# Editing a minibinder against an Endozoicomonas DUF5329 protein

A leucine sits in a loop between a threonine and a serine, a greasy side chain in largely polar company. It belongs to our target, a DUF5329 domain-containing protein from Endozoicomonas, whose sequence here may cover just one domain.

Target sequence: MKIFSLTFLLLINISVLNNAYAETPSSEIDHLIAYVARSNCDFIRNGSSHPSSEAVEHMQNKYKYFRKKIKTAEQFIEMSASKSTLSGKPYWIKCPDRKEVPSQAWLLEELSRYRQNK

Starting minibinder, 74 residues: ENESEEAMRRAIIREAKELLAELRVEKKAVEEAIKENEENGKDEEIQRALESILDAVLYSEKVTSDLIDELKNQ

Predicted structure:
């Protein structure tokens, strides 16, 4: 049994960390949160309109709760940013000069752009 | 765990307050519709429907308000 020892383990760890970090759902989820944070859109939840900072806080609270179940960016969107846990009502987004759209569709569209522009 | 549960509790309280505000708008609208129906040749079938809707809205308002109070007391 060989000791590919410290050198082999270090090389694997460095490579795995770089590749895993660059390709992990965590980086996609972080991008989506930042995308919401930088948006100039109103976020509509249960008939109430919220600025992006409040939407981010709300999404992060739900993400903390569902974190162990969320394995993909799509699951993050569905479980944390798409609809009310209490009412089941879909979240909506109203950006300047655009019609209101479901939050889920808006975030899935950005996820697609992020993956294409990696 | 405890932090995760507190985060969800905060999210639920926030959304419950939003629903409560919406229920109060609906309550006012239904109350006005009842008044208008009573003043303009009362239709008994419409009246019963509106009063049933008002009862459901009032119940939902109470439950939602009680949920908020319960969650804040934790």
């Amino acid at each position: 049994m060989k000791i590919f020892s410290l050198t082999f383990l270090l090389l694997i760890n460095i490579s795995v960390l770089n590749n895993a970090y660059a390709e992990t759902p965590s980086s996609e989820i972080d991008h989506l949160i930042a995308y919401v944070a930088r948006s100039n859109c109103d976020f509509i939840r249960n008939g109430s309109s919220h600025p992006s900072s409040e939407a981010v806080e709300h999404m992060q609270n739900k993400y903390k709760y569902f974190r162990k179940k969320i394995k993909t960016a799509e699951q993050f969107i569905e479980m944390s940013a798409s609809k009310s846990t209490l009412s089941g009502k879909p979240y909506w987004i109203k950006c300047p000069d655009r019609k209101e759209v479901p939050s889920q569709a808006w975030l899935l569209e950005e996820l697609s752009r992020y993956r294409q522009n990696k | 765990e405890n932090e995760s549960e507190e985060a969800m509790r905060r999210a639920i309280i926030r959304e419950a307050k939003e629903l409560l505000a919406e229920l109060r708008v609906e309550k006012k609208a239904v109350e006005e519709a009842i008044k208008e129906n009573e003043e303009n040749g009362k239709d008994e079938e419409i009246q019963r429907a509106l009063e049933s809707i008002l009862d459901a809205v009032l119940y939902s308002e109470k439950v939602t308000s009680d949920l908020i109070d319960e969650l804040k007391n934790q």

Nothing here was tested at the bench: the structures and all changes in binding are computed. Each variant is made from the reference, the best design so far, and compared with it. Edited residues always belong to the binder. The first reference is the starting design, which the model cannot place on the target with confidence.

## Along the binder's first helix

Problem: E15->K + L19->F reverses a charge and enlarges a hydrophobic side chain. Neither original residue has a known target partner. What follows?

Solution: Predicted binding is reduced. The binder's placement stays uncertain, and the two edits cannot be judged separately.

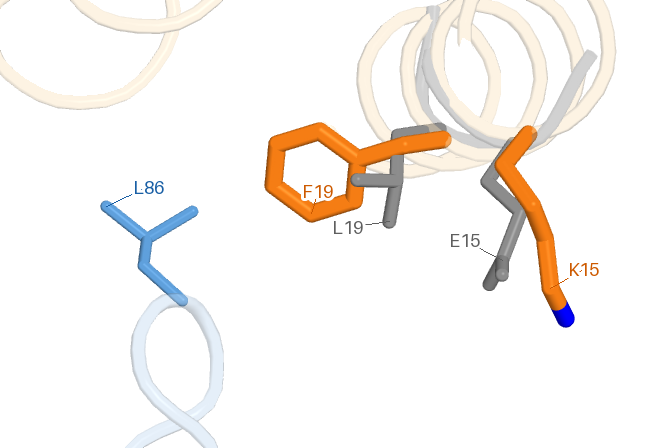
E15->K + L19->F near target L86, with the old binder laid onto the new pose, old side chains in gray, new ones in orange and target residues in blue. Only one of the repeated predictions is pictured each time, with dashes for its possible hydrogen bonds; the discussion ignores those that don't recur across predictions.

## Near the binder's N-terminus

Problem: S4->T adds a methyl group to a serine with no established contact. Does so small an edit matter?

Solution: It is computed to be unfavorable, and no reliable pose emerges. Threonine's branch next to the backbone suits helices poorly, which might contribute.

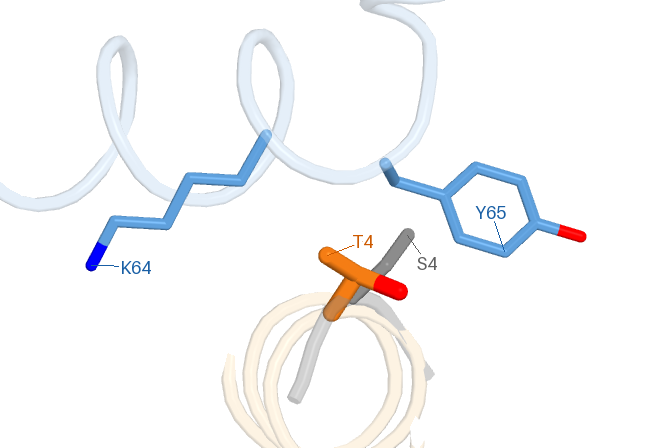
S4->T with target K64 and Y65.

Problem: S4->D gives the same unpartnered serine's place to an acid. How does the design respond?

Solution: Predicted binding is reduced. Aspartate is often comfortable at the start of a helix, but here the binder remains unplaced, and no contacts explain the loss.

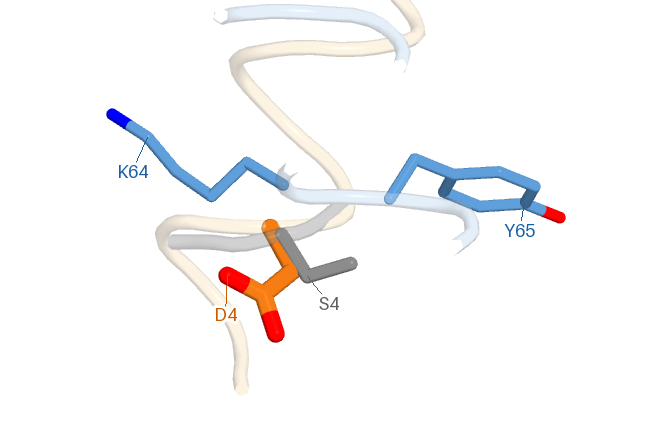
S4->D with target K64 and Y65.

Problem: A7->K + R10->F moves a positive charge one turn earlier and adds an aromatic ring. The old contacts are unknown. Is this a useful exchange?

Solution: The pair is computed to be unfavorable. With the docking still unresolved, either edit could be responsible.

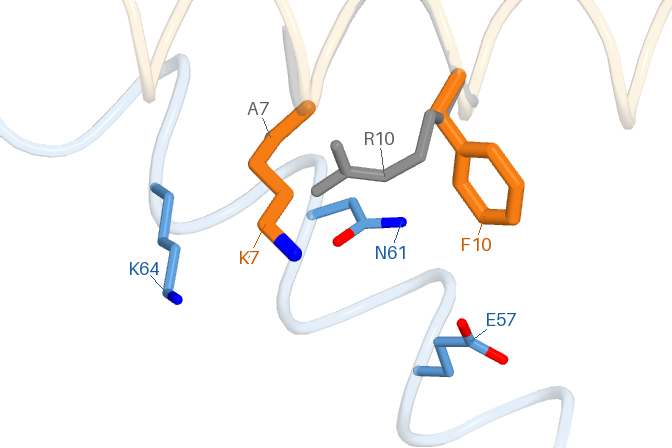
A7->K + R10->F with target E57, N61 and K64.

Problem: A7->V + L19->A adds hydrophobic bulk at one position and removes it at another, neither with a defined partner. Where does the balance fall?

Solution: Predicted binding is reduced, again without a trustworthy pose. Lost helix stability at 7 and lost nonpolar surface at 19 are both conceivable causes.

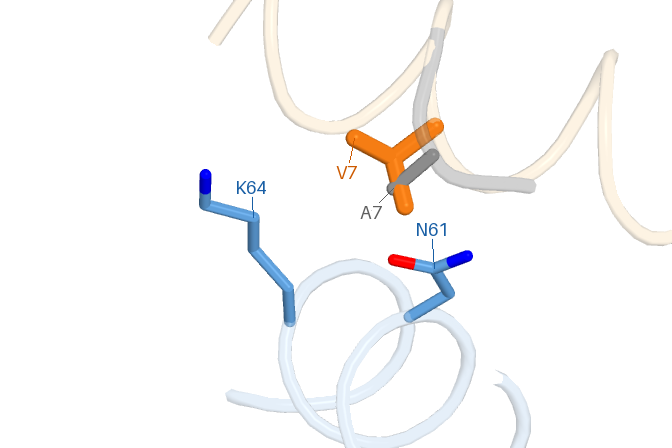
A7->V with target N61 and K64.

## The helix from position 7 to position 22

Problem: E22->H replaces an acid, whose contacts are undetermined, with a mostly neutral ring. What is the effect?

Solution: The edit is computed to be unfavorable. The negative charge may be useful, though the model offers no dependable arrangement to confirm it.

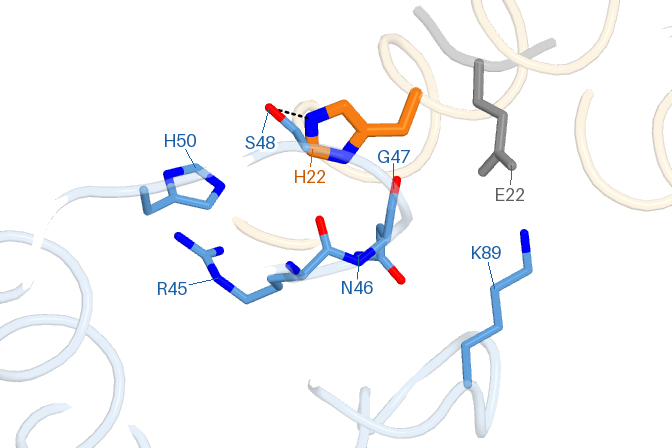
E22->H with target R45, N46, G47, S48, H50 and K89.

Problem: E15->S shortens a glutamate with no assigned partner to a small hydroxyl side chain. Does it help or hurt?

Solution: Predicted binding is reduced, and the pose stays doubtful. This edit stands alone, so it suggests that glutamate's charge, reach or helix preference matters.

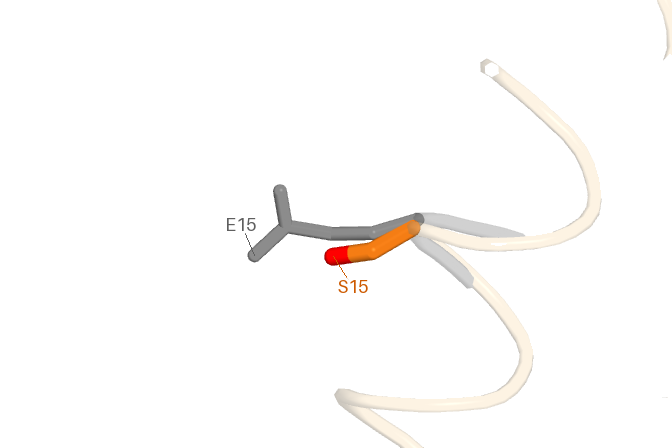
E15->S, with the old binder laid onto the new pose and no target residue close enough to draw.

Problem: A7->L puts a larger, helix-friendly side chain in place of an alanine with no known contact. What does the bulk do?

Solution: It proves unfavorable in the calculation, with no settled pose. Leucine, lysine and valine have all appeared in weaker variants, hinting at limited room, but only leucine was tried alone.

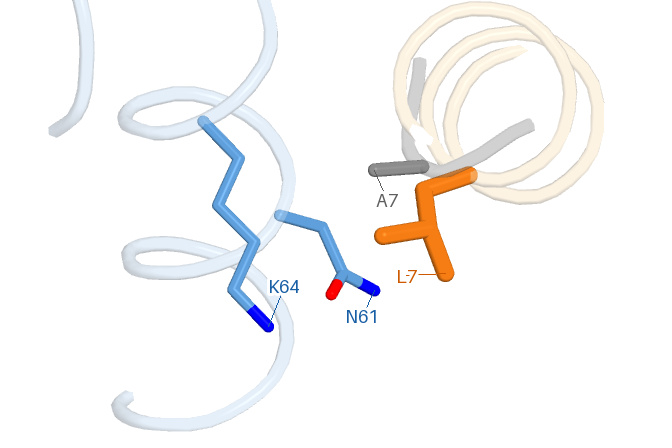
A7->L with target N61 and K64.

Problem: E15->R + A16->I installs a long cation beside a branched hydrophobe. Neither old residue has a mapped contact. How does the pair fare?

Solution: Predicted binding is reduced. No interface can be read, although losing E15 is a feature shared with earlier setbacks.

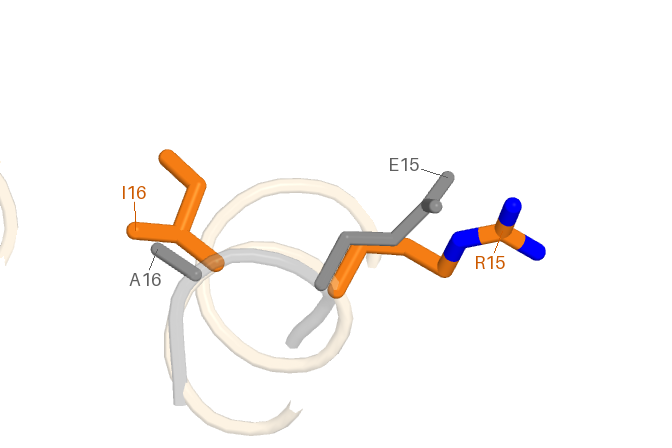
E15->R + A16->I, with the old binder laid onto the new pose and no target residue near enough to show.

## The middle turns of the helix

Problem: R14->Q + E18->R neutralizes one charge and reverses another a turn away. Their target partners are unknown. What happens?

Solution: The combination is computed to be unfavorable, and the binder still finds no definite seat. Arginine and glutamate at this spacing can pair within a helix, so the cost might be partly internal.

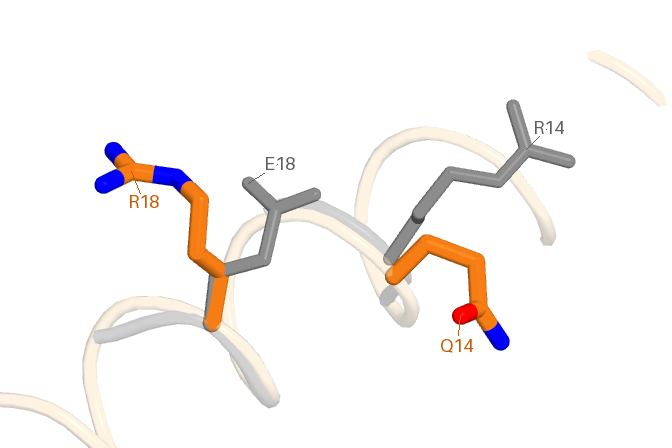
E18->R + R14->Q, with the old binder laid onto the new pose and no target residue close enough to draw.

Problem: A7->S + E15->D adds a hydroxyl and shortens an acid, at positions without established contacts. How are these conservative edits received?

Solution: Predicted binding is reduced, with placement still unclear. Keeping the charge at 15 does not protect this variant, though the serine could be at fault.

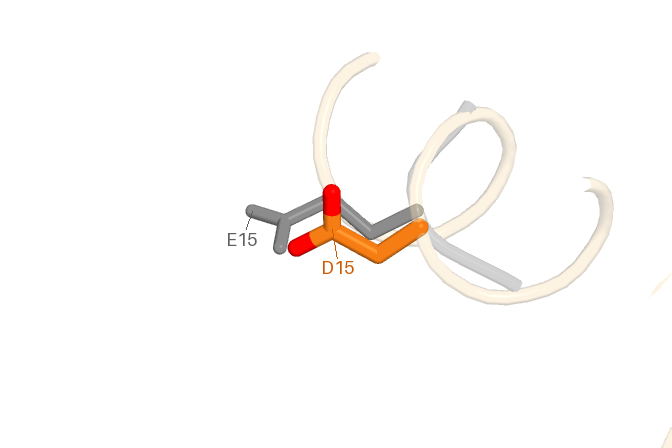
E15->D, with the old binder laid onto the new pose and no target residue in drawing range.

Problem: S4->Y + E18->L replaces two polar residues, neither with a known partner, with more hydrophobic ones. What does the added nonpolar surface do?

Solution: The variant is computed to be unfavorable. It yields no credible pose, so contacts cannot say which edit matters.

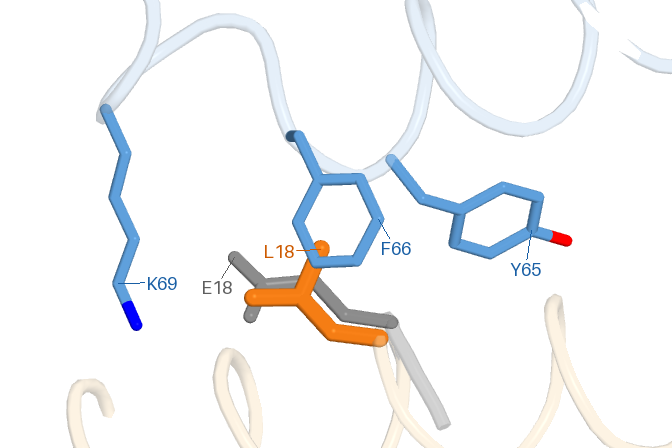
E18->L with target Y65, F66 and K69.

Problem: E15->T exchanges the unassigned glutamate for a short, branched alcohol. Which way does the prediction move?

Solution: Predicted binding is reduced, and docking remains ambiguous. Every replacement at 15, whether positive, neutral or a shorter acid, fits the inference that glutamate's length and charge are both useful.

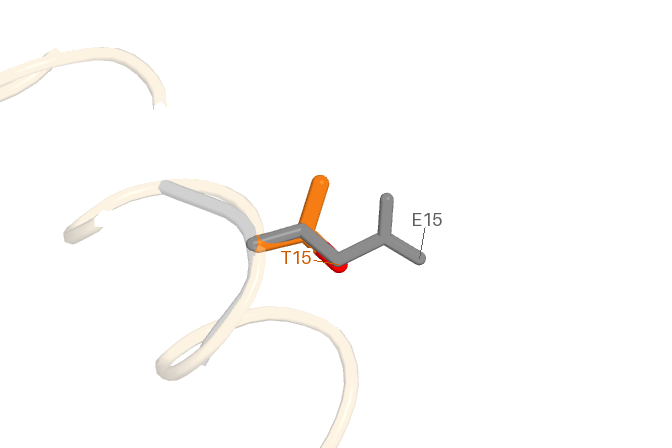
E15->T, with the old binder laid onto the new pose and no target residue near enough to show.

Problem: I12->L keeps the same atoms and moves a branch one carbon outward. The isoleucine has no established contact. Does the shape matter?

Solution: Predicted binding is greatly improved, and the binder now takes a confident pose. L12 rests against target T85 and L86, the loop leucine we began with. Its branch probably fits this surface better, and leucine also favors a helix more than isoleucine does. This variant becomes the reference.

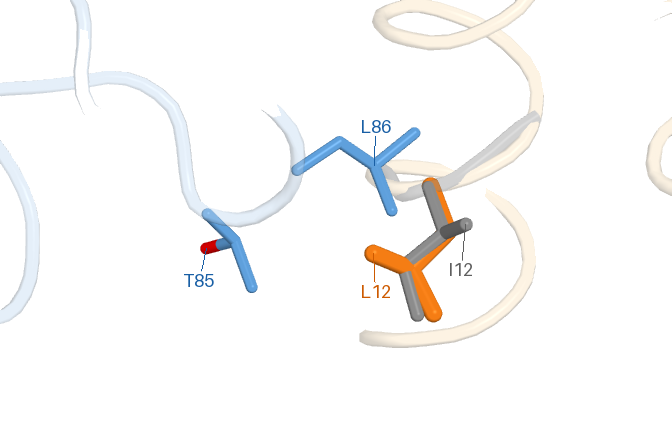
I12->L with target T85 and L86.

Problem: R14->E reverses the charge of an arginine that lies against target E57 and forms a salt bridge with it. What is the result?

Solution: The reversal is computed to be favorable, and it joins L12 in the reference. E14 gives up the salt bridge and only grazes target R45 and H58, contacts too light to explain the gain alone. A likely factor is that this site is rich in positive side chains, so an acid may suit it better overall.

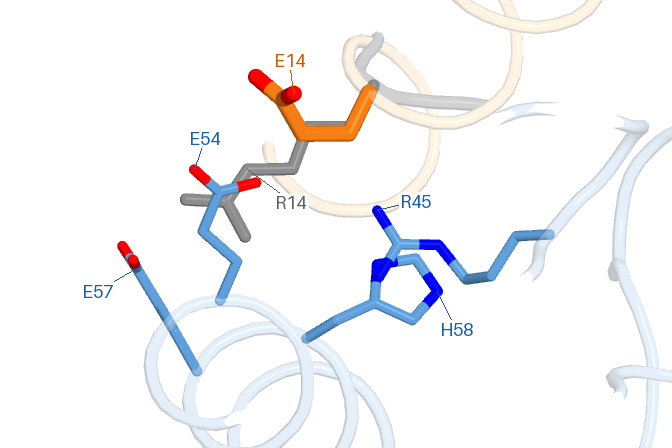
R14->E with target R45, E54, E57 and H58.

## The edges of the interface

Problem: S4->Q lengthens a serine that now leans on target K64. What does the extra reach bring?

Solution: Predicted binding is essentially unchanged, so the reference keeps S4. Glutamine touches target Y65 as well as K64, but the added contact may be too exposed to repay restraining a flexible side chain.

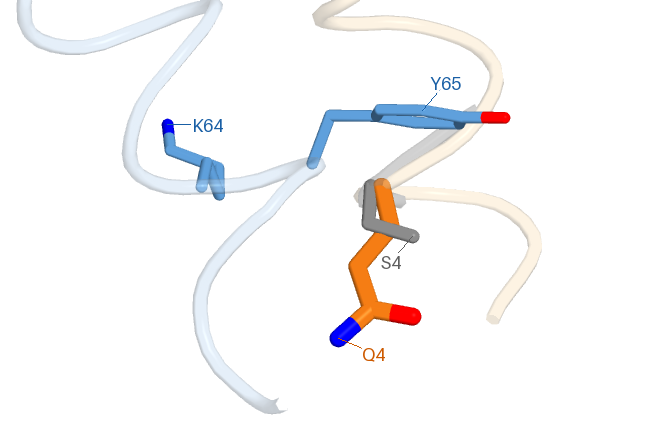
S4->Q with target K64 and Y65.

Problem: L19->I + K42->G reshapes a leucine nestled against target N46, L86 and S87, and removes a binder loop lysine with no persistent target contact. How does this compare?

Solution: Predicted binding is improved, and both edits are kept. I19 meets the same target residues, while G42 stays out of regular contact, so the contacts leave the gain unexplained. Isoleucine may fit more snugly, or glycine may ease the loop and remove a positive charge. Neither edit was tried alone.

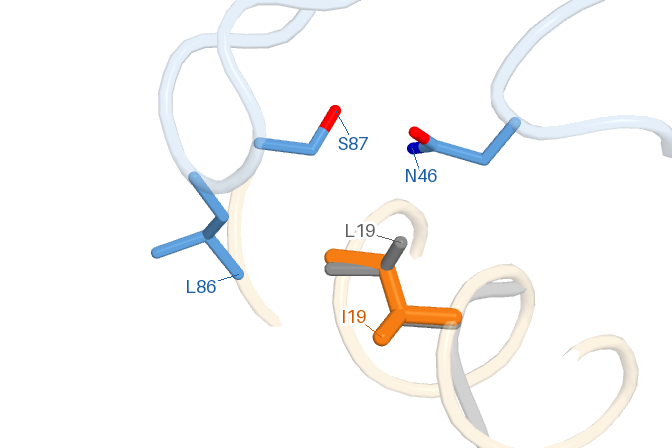
L19->I with target N46, L86 and S87.

## What the target asks of a binder

The best design carries I12->L + R14->E + L19->I + K42->G. Its modelled interface is confident, and its predicted binding is greatly improved over the start.

Final sequence: ENESEEAMRRALIEEAKEILAELRVEKKAVEEAIKENEENGGDEEIQRALESILDAVLYSEKVTSDLIDELKNQ

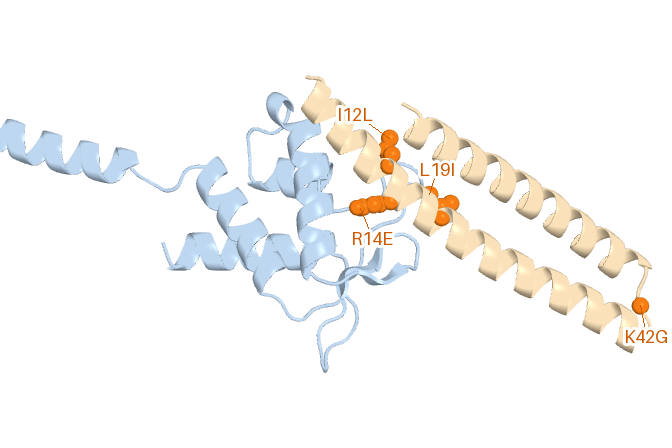
The whole final complex, with the target in pale blue, the binder in pale orange and side chains that differ from the start as orange spheres.

The predictions favor hydrophobic cover for target L86, supplied by binder L12, I19 and, from the second helix, L67. Leucine at 12 is the best-supported choice. Nearby, binder M8 lies against target Y65 and F66, and the small A7 fits against N61 and K64.

They also favor acids facing the target's positive and polar groups. Binder E15 is central: it forms a salt bridge with target K62 and hydrogen bonds to H58, S84, Y91 and the backbone of T85 and L86. Binder E18 pairs with target R45 and hydrogen bonds to N46 and H50. In the final model, binder E14 also pairs with R45 and hydrogen bonds to H58, despite the like charge of target E57 nearby. At the edges, binder E1 and E22 pair with target K68 and K89. Binder R10 hydrogen bonds to target N61, although it sits close to the positive K64.

The predictions argue against replacing E15, E18 or E22, enlarging A7, or returning to isoleucine at 12 or arginine at 14, and extra reach at position 4 shows no benefit. The warnings about 7, 15, 18 and 22 are tentative, because they come from variants without a reliable pose, many with paired edits. They do agree with the final model, in which one helix lays hydrophobic side chains around the target's loop leucine and extends glutamates to the polar residues beside it.